The target is a DRBM domain-containing protein from Gymnopus androsaceus JB14, or one domain of it: MAEHPRTALNNWSARTGKNIFYQEQRFGPQHAEVWIVKVYVDGEQYGAGQATRKETAKEAAAIQAVNVLRNYGHQV

The starting binder is a nanobody: QVQLVESGGGLVQAGGSLRLSCAASRSDFSIGQMGWYRQAPGKQRELVADINSHGVTFYADSVKGRFTIARDNAKNTAYLQMNSLKPEDTAVYYCNAVLKGQPGRELWGQGTQVTVSS

In silico complex, binder last:
């Protein structure tokens, strides 16, 4: 069953006290925008995503963050 | 004040290589994230690559396998090795840095032109 990466990060944050912050940036006009979303864990970037839709970029960033944290041995 | 000093751009034939450098003007400043964005004429700015202080990297799909980002934390300097360059890589490349622990505090370079001719 596919995991929900933002839920996994939120649960992990609650268990560990680690701070999760999403930085969202938009470039270009609304009809041709690009979103870049970055996931920070205690002030360090662990994930990034970019897409024409904010939620798509945010999901991609969260997926990378989960994968990176698991590679470091965290129980995300 | 901390400024970003960029170098390494220029004109190169398709298939060639360039190495971009970006150094913070002060080495005693804690930089958390360093990287490059690019913007080609008529296109929106995109994140090309970045690297955090622990070596965690991100690459745009369009450059994976061709570009490599690295950093020297002691010098607060990042390097972007760009191999197998294509005309589509032609853009102004902007160095970007984020102060450690302050994801909303960003520094931007002036940009350097990279032109890849066929």

The site spans the target's strands, notably Phe27, Ile36, Lys38, Tyr40 and Glu44 to Ala48, with adjoining loops and the helical residues Gln64, Val68 and Tyr72. Numbering is sequential along each chain and follows no antibody scheme. All structures and effects on binding are computed, not measured. Each mutant is built on, and compared with, the best design so far, called the incumbent.

The first mutant changes binder glycine 101 to threonine and glutamate 106 to phenylalanine in CDR3. Gly101 grazes target Gly43, while Glu106 hydrogen-bonds to target Gln23 and Gln25. Neither mutant nor incumbent is predicted to be the better binder, so the starting design stays. Thr101 makes no lasting contact, and Phe106 rests against both glutamines, suggesting that packing may offset the lost bonds.

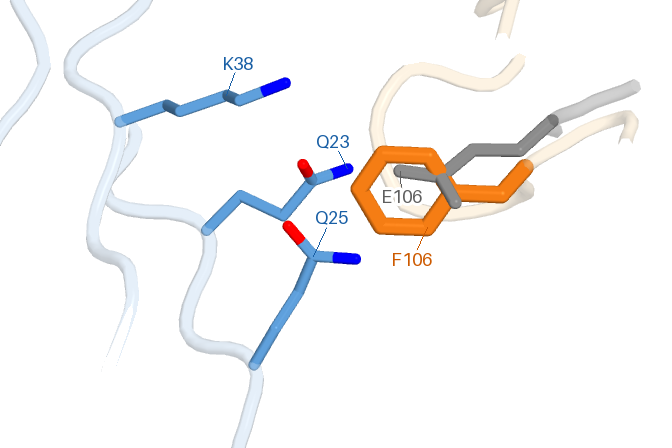
Glutamate 106 to phenylalanine, with the old side chain gray, the new one orange, and target Gln23, Gln25 and Lys38 blue. Only one of the repeated predictions is pictured each time, with dashes for its possible hydrogen bonds; the description keeps to bonds found in a majority of the models.

In CDR1, glycine 32 to serine is paired with glutamine 33 to serine. The glycine brushes target Glu44, and the glutamine lies against target Gln45. The pair is expected to improve binding and is carried forward. Ser32 hydrogen-bonds to the backbone of target Gly43, and Ser33 to target Tyr40 and Gln45. These bonds plausibly explain the gain, though neither replacement is tested alone.

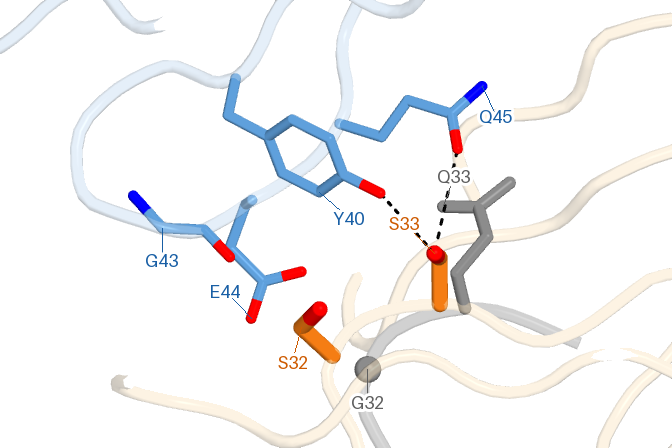
Glycine 32 and glutamine 33 to serine, beside target Tyr40, Gly43, Glu44 and Gln45.

Serine 32 to valine comes with valine 56 to methionine in CDR2. Ser32 bonds to target Gly43, and Val56 touches Val68 and Tyr72 on the target helix. Affinity is estimated to be lower than the incumbent's. Val32 contacts target Tyr40, Gly43 and Glu44 without the hydrogen bond, Met56 additionally reaches target Tyr46, and binder Lys100 loses its salt bridge to Glu44. Extra packing apparently fails to repay the polar losses.

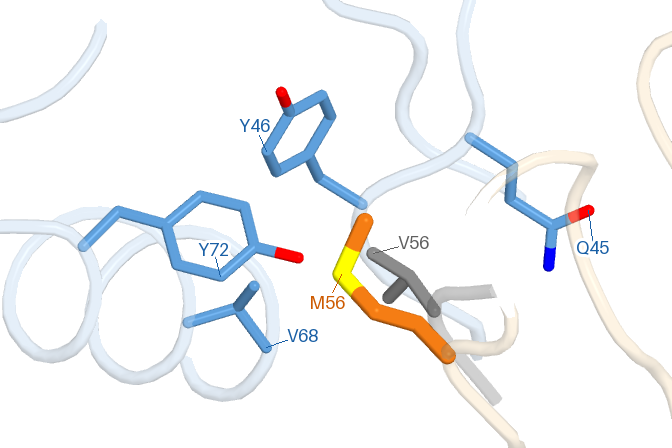
Valine 56 to methionine, beside target Tyr46, Val68 and Tyr72.

Valine 56 to serine alters that same helix contact alone. The predicted outcome is a large loss of affinity. Ser56 still touches target Val68 and hydrogen-bonds to Tyr72, but this patch probably favors burial of a nonpolar group over a hydroxyl that must shed water.

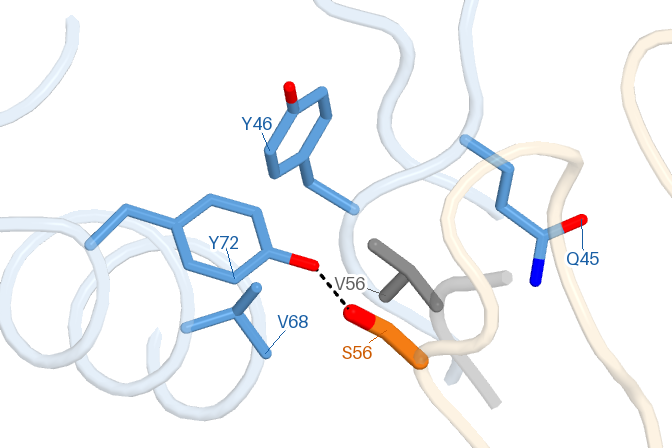
Valine 56 to serine, near target Val68 and Tyr72.

Serine 53 to aspartate replaces a CDR2 residue that hydrogen-bonds to target Glu44 through both backbone and side chain. The computed verdict is greatly reduced binding. Both bonds disappear, and Asp53 places a negative charge beside that of Glu44, making repulsion the likely cause.

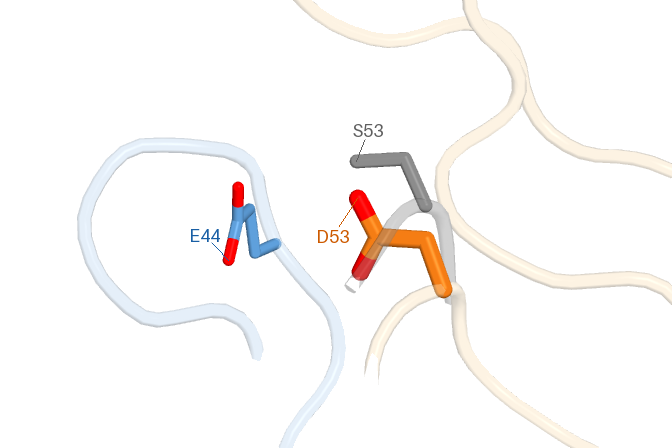
Serine 53 to aspartate, beside target Glu44.

Valine 98 to arginine changes a CDR3 residue lying against target Tyr40. Of the two designs, the mutant is the better predicted binder, and it becomes the incumbent. Arg98 also lies against Tyr40, while binder Pro103 loses contact with target Phe21. Arginine's long chain and flat charged group may suit an aromatic ring, but the contacts alone do not explain the gain.

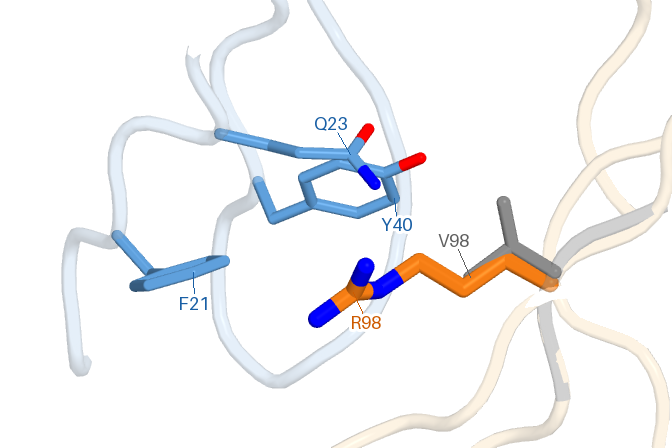
Valine 98 to arginine, with target Phe21, Gln23 and Tyr40.

Serine 32 to tyrosine and arginine 98 to threonine alter the binder's contacts with target Gly43 and Tyr40, respectively. Together they are expected to weaken binding sharply. Tyr32 touches Gly43 without bonding to it, Thr98 scarcely reaches Tyr40, and binder Ser33 loses its bond to Tyr40. Either replacement could be responsible.

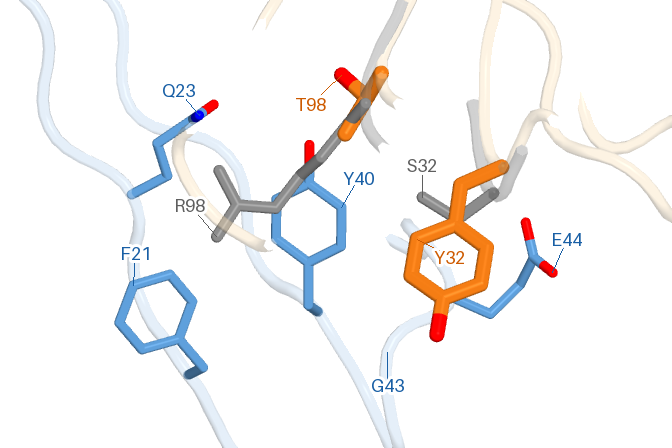
Serine 32 to tyrosine and arginine 98 to threonine, near target Tyr40, Gly43 and Glu44.

Serine 53 to aspartate recurs, now with Arg98 present and the serine still doubly bonded to target Glu44. Estimated affinity is far below the incumbent's. Asp53 again sits against a like charge, and a new hydrogen bond from binder His54 to Glu44 seems unable to compensate.

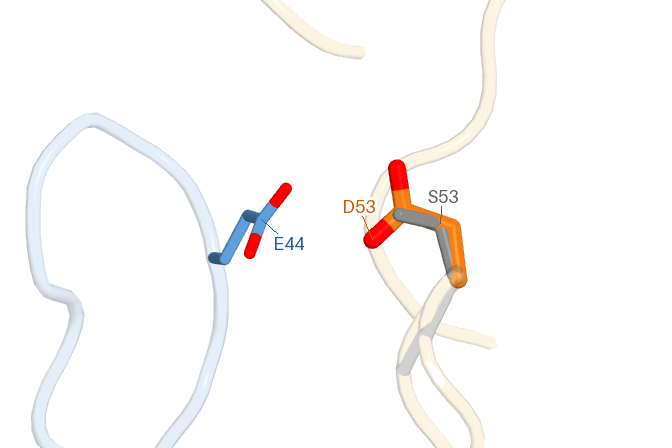
Serine 53 to aspartate, facing target Glu44.

Asparagine 52 to leucine in CDR2 accompanies arginine 98 to proline. Asn52 hydrogen-bonds to the backbone of target Gln45, and Arg98 contacts target Tyr40. The prediction is a large loss of affinity. Leu52 trades the bond for packing against target Gln45 and Tyr46. Pro98 still touches Tyr40, but binder Ser32, Ser33 and Tyr37 each lose a hydrogen bond, suggesting a wider disturbance.

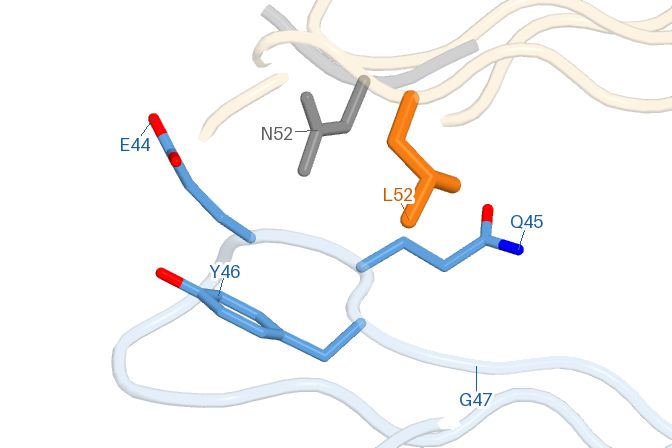
Asparagine 52 to leucine, along target Glu44 to Gly47.

Asparagine 52 to isoleucine changes only the residue bonded to the target's Gln45 backbone. The modelled verdict is much reduced binding. The mutant cannot be placed reliably on the target, so its contacts are unknown. Isoleucine's side chain cannot form hydrogen bonds, a limitation shared with leucine that may underlie the loss.

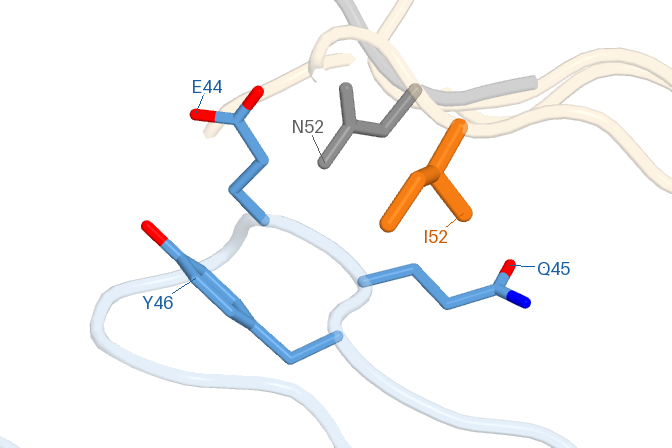
Asparagine 52 to isoleucine, with target Glu44, Gln45 and Tyr46.

Histidine 54 to glutamate is combined with glutamine 102 to histidine. His54, in CDR2, leans on target Glu44, whereas Gln102, in CDR3, has no stable partner. Neither design is predicted to bind better, and the incumbent stays. His102 remains unengaged. Glu54 approaches Glu44 but also hydrogen-bonds to target Tyr46, which may balance the repulsion.

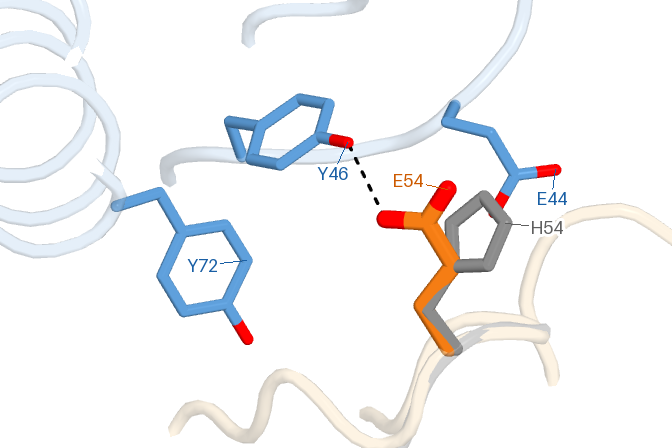
Histidine 54 to glutamate, among target Glu44, Tyr46 and Tyr72.

Serine 33 to glycine comes with asparagine 96 to threonine in CDR3. Ser33 bonds to target Tyr40 and Gln45, while Asn96 only skims target Lys38. The replacements are expected to weaken binding greatly. Neither new residue holds a contact, binder Ser32 and Asp50 lose hydrogen bonds, and Arg98 nears the like charge of Lys38. Loss of the serine hydroxyl is a plausible contributor, though its effect is not isolated.

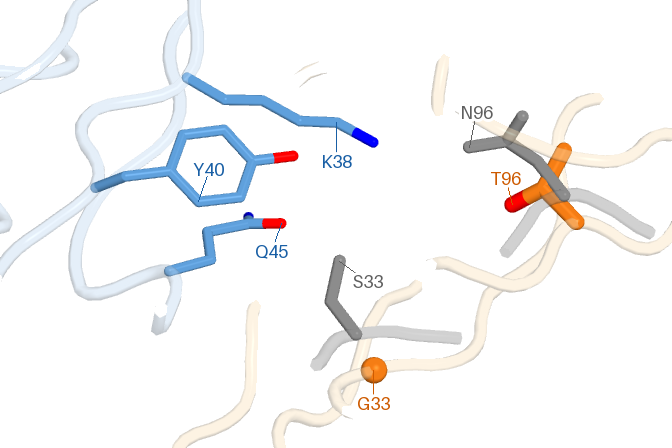
Serine 33 to glycine and asparagine 96 to threonine, near target Lys38, Tyr40 and Gln45.

Phenylalanine 29 to valine and serine 33 to asparagine both fall in CDR1. Phe29 has no persistent contact, and Ser33 bonds to target Tyr40 and Gln45. Affinity is estimated to exceed the incumbent's, and both replacements are kept. Val29 stays unengaged, while Asn33 retains both bonds and adds packing against Tyr40. That closer fit may explain the gain, although an indirect effect of Val29 remains possible.

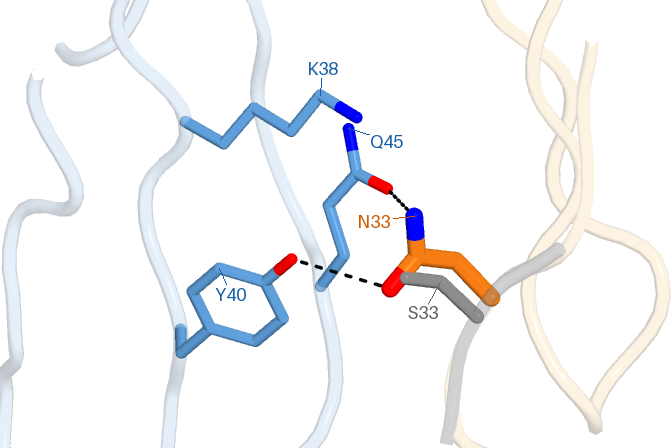
Serine 33 to asparagine, beside target Lys38, Tyr40 and Gln45.

Asparagine 33 to glutamine and arginine 98 to valine restore two starting residues. Both outgoing side chains contact target Tyr40, and Asn33 also engages target Gln45. The predicted outcome is a steep loss of affinity. Gln33 engages only Gln45, and Val98 hardly meets Tyr40, so a looser hold on that ring is the likely reason.

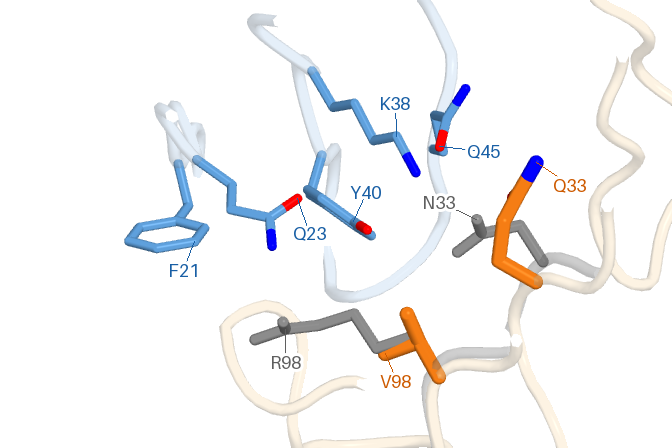
Asparagine 33 to glutamine and arginine 98 to valine, around target Tyr40 and Gln45.

Phenylalanine 58 to serine in CDR2 is paired with glutamate 106 to serine. Phe58 covers target Gln45 to Ala48 and Gln64, and Glu106 bonds to target Gln23. The computed verdict is severely reduced binding. No dependable arrangement of the complex emerges. Removing the broad aromatic contact could account for this, but the two replacements cannot be separated.

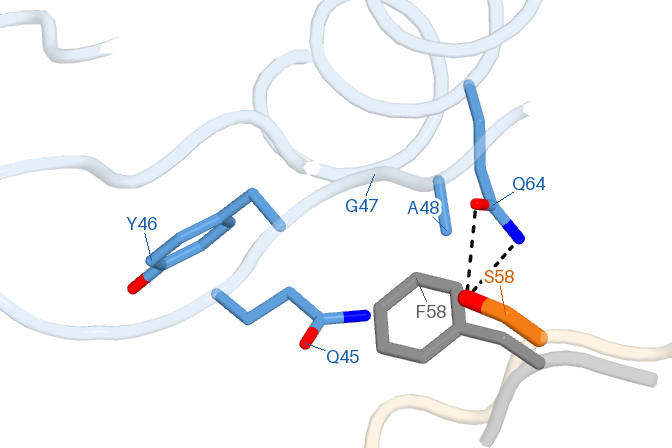
Phenylalanine 58 to serine, with target Gln45 to Ala48 and Gln64.

Asparagine 33 to tryptophan replaces the amide that bridges target Tyr40 and Gln45. Of the two designs, the incumbent is by far the better predicted binder. Trp33 bonds to Gln45 but loses Tyr40, and binder Asp50 loses its own bond to Gln45. The bulky ring probably fits poorly into this polar network.

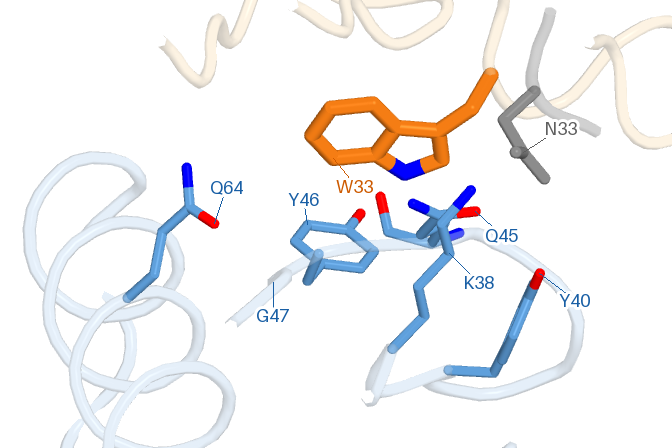
Asparagine 33 to tryptophan, near target Lys38, Tyr40 and Gln45.

The best design overall carries Val29, Ser32, Asn33 and Arg98, has a confidently modelled interface, and is predicted to bind far better than the starting nanobody: QVQLVESGGGLVQAGGSLRLSCAASRSDVSISNMGWYRQAPGKQRELVADINSHGVTFYADSVKGRFTIARDNAKNTAYLQMNSLKPEDTAVYYCNARLKGQPGRELWGQGTQVTVSS

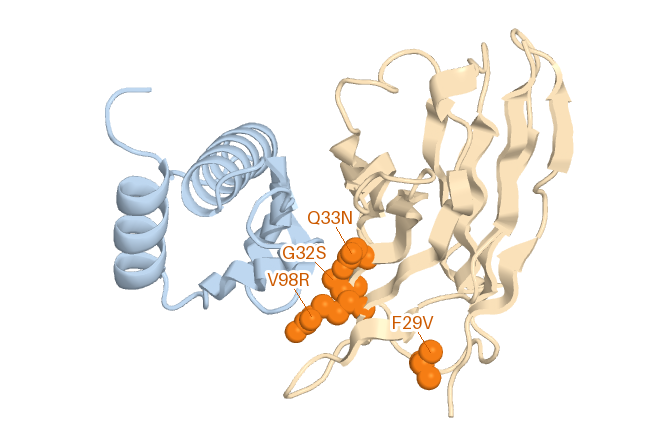
The final complex, with the target pale blue, the binder pale orange and side chains that differ from the start as orange spheres.

The predictions favor a binder that meets target Tyr40 and Gly43 to Gln45 with compact, hydrogen-bonding side chains: serine at 32 and 53, and asparagine at 33 and 52. Position 33 does best when it engages both Tyr40 and Gln45, and arginine is preferred to valine at 98 beside that ring. Toward the target helix, the favored residues are nonpolar Val56 and, on less direct evidence, aromatic Phe58. Contacts that are never varied complete the interface, including binder Tyr37, Arg45, Leu47 and Trp108 around target Phe27 and Ile36, and the salt bridge from binder Asp50 to target Lys38.

The predictions argue against aspartate at binder position 53, aliphatic residues at 52, serine at 56 and tryptophan at 33. Paired replacements also cast doubt on glycine or glutamine at 33 and valine or tyrosine at 32. On this surface, added packing appears most useful when the existing hydrogen bonds survive.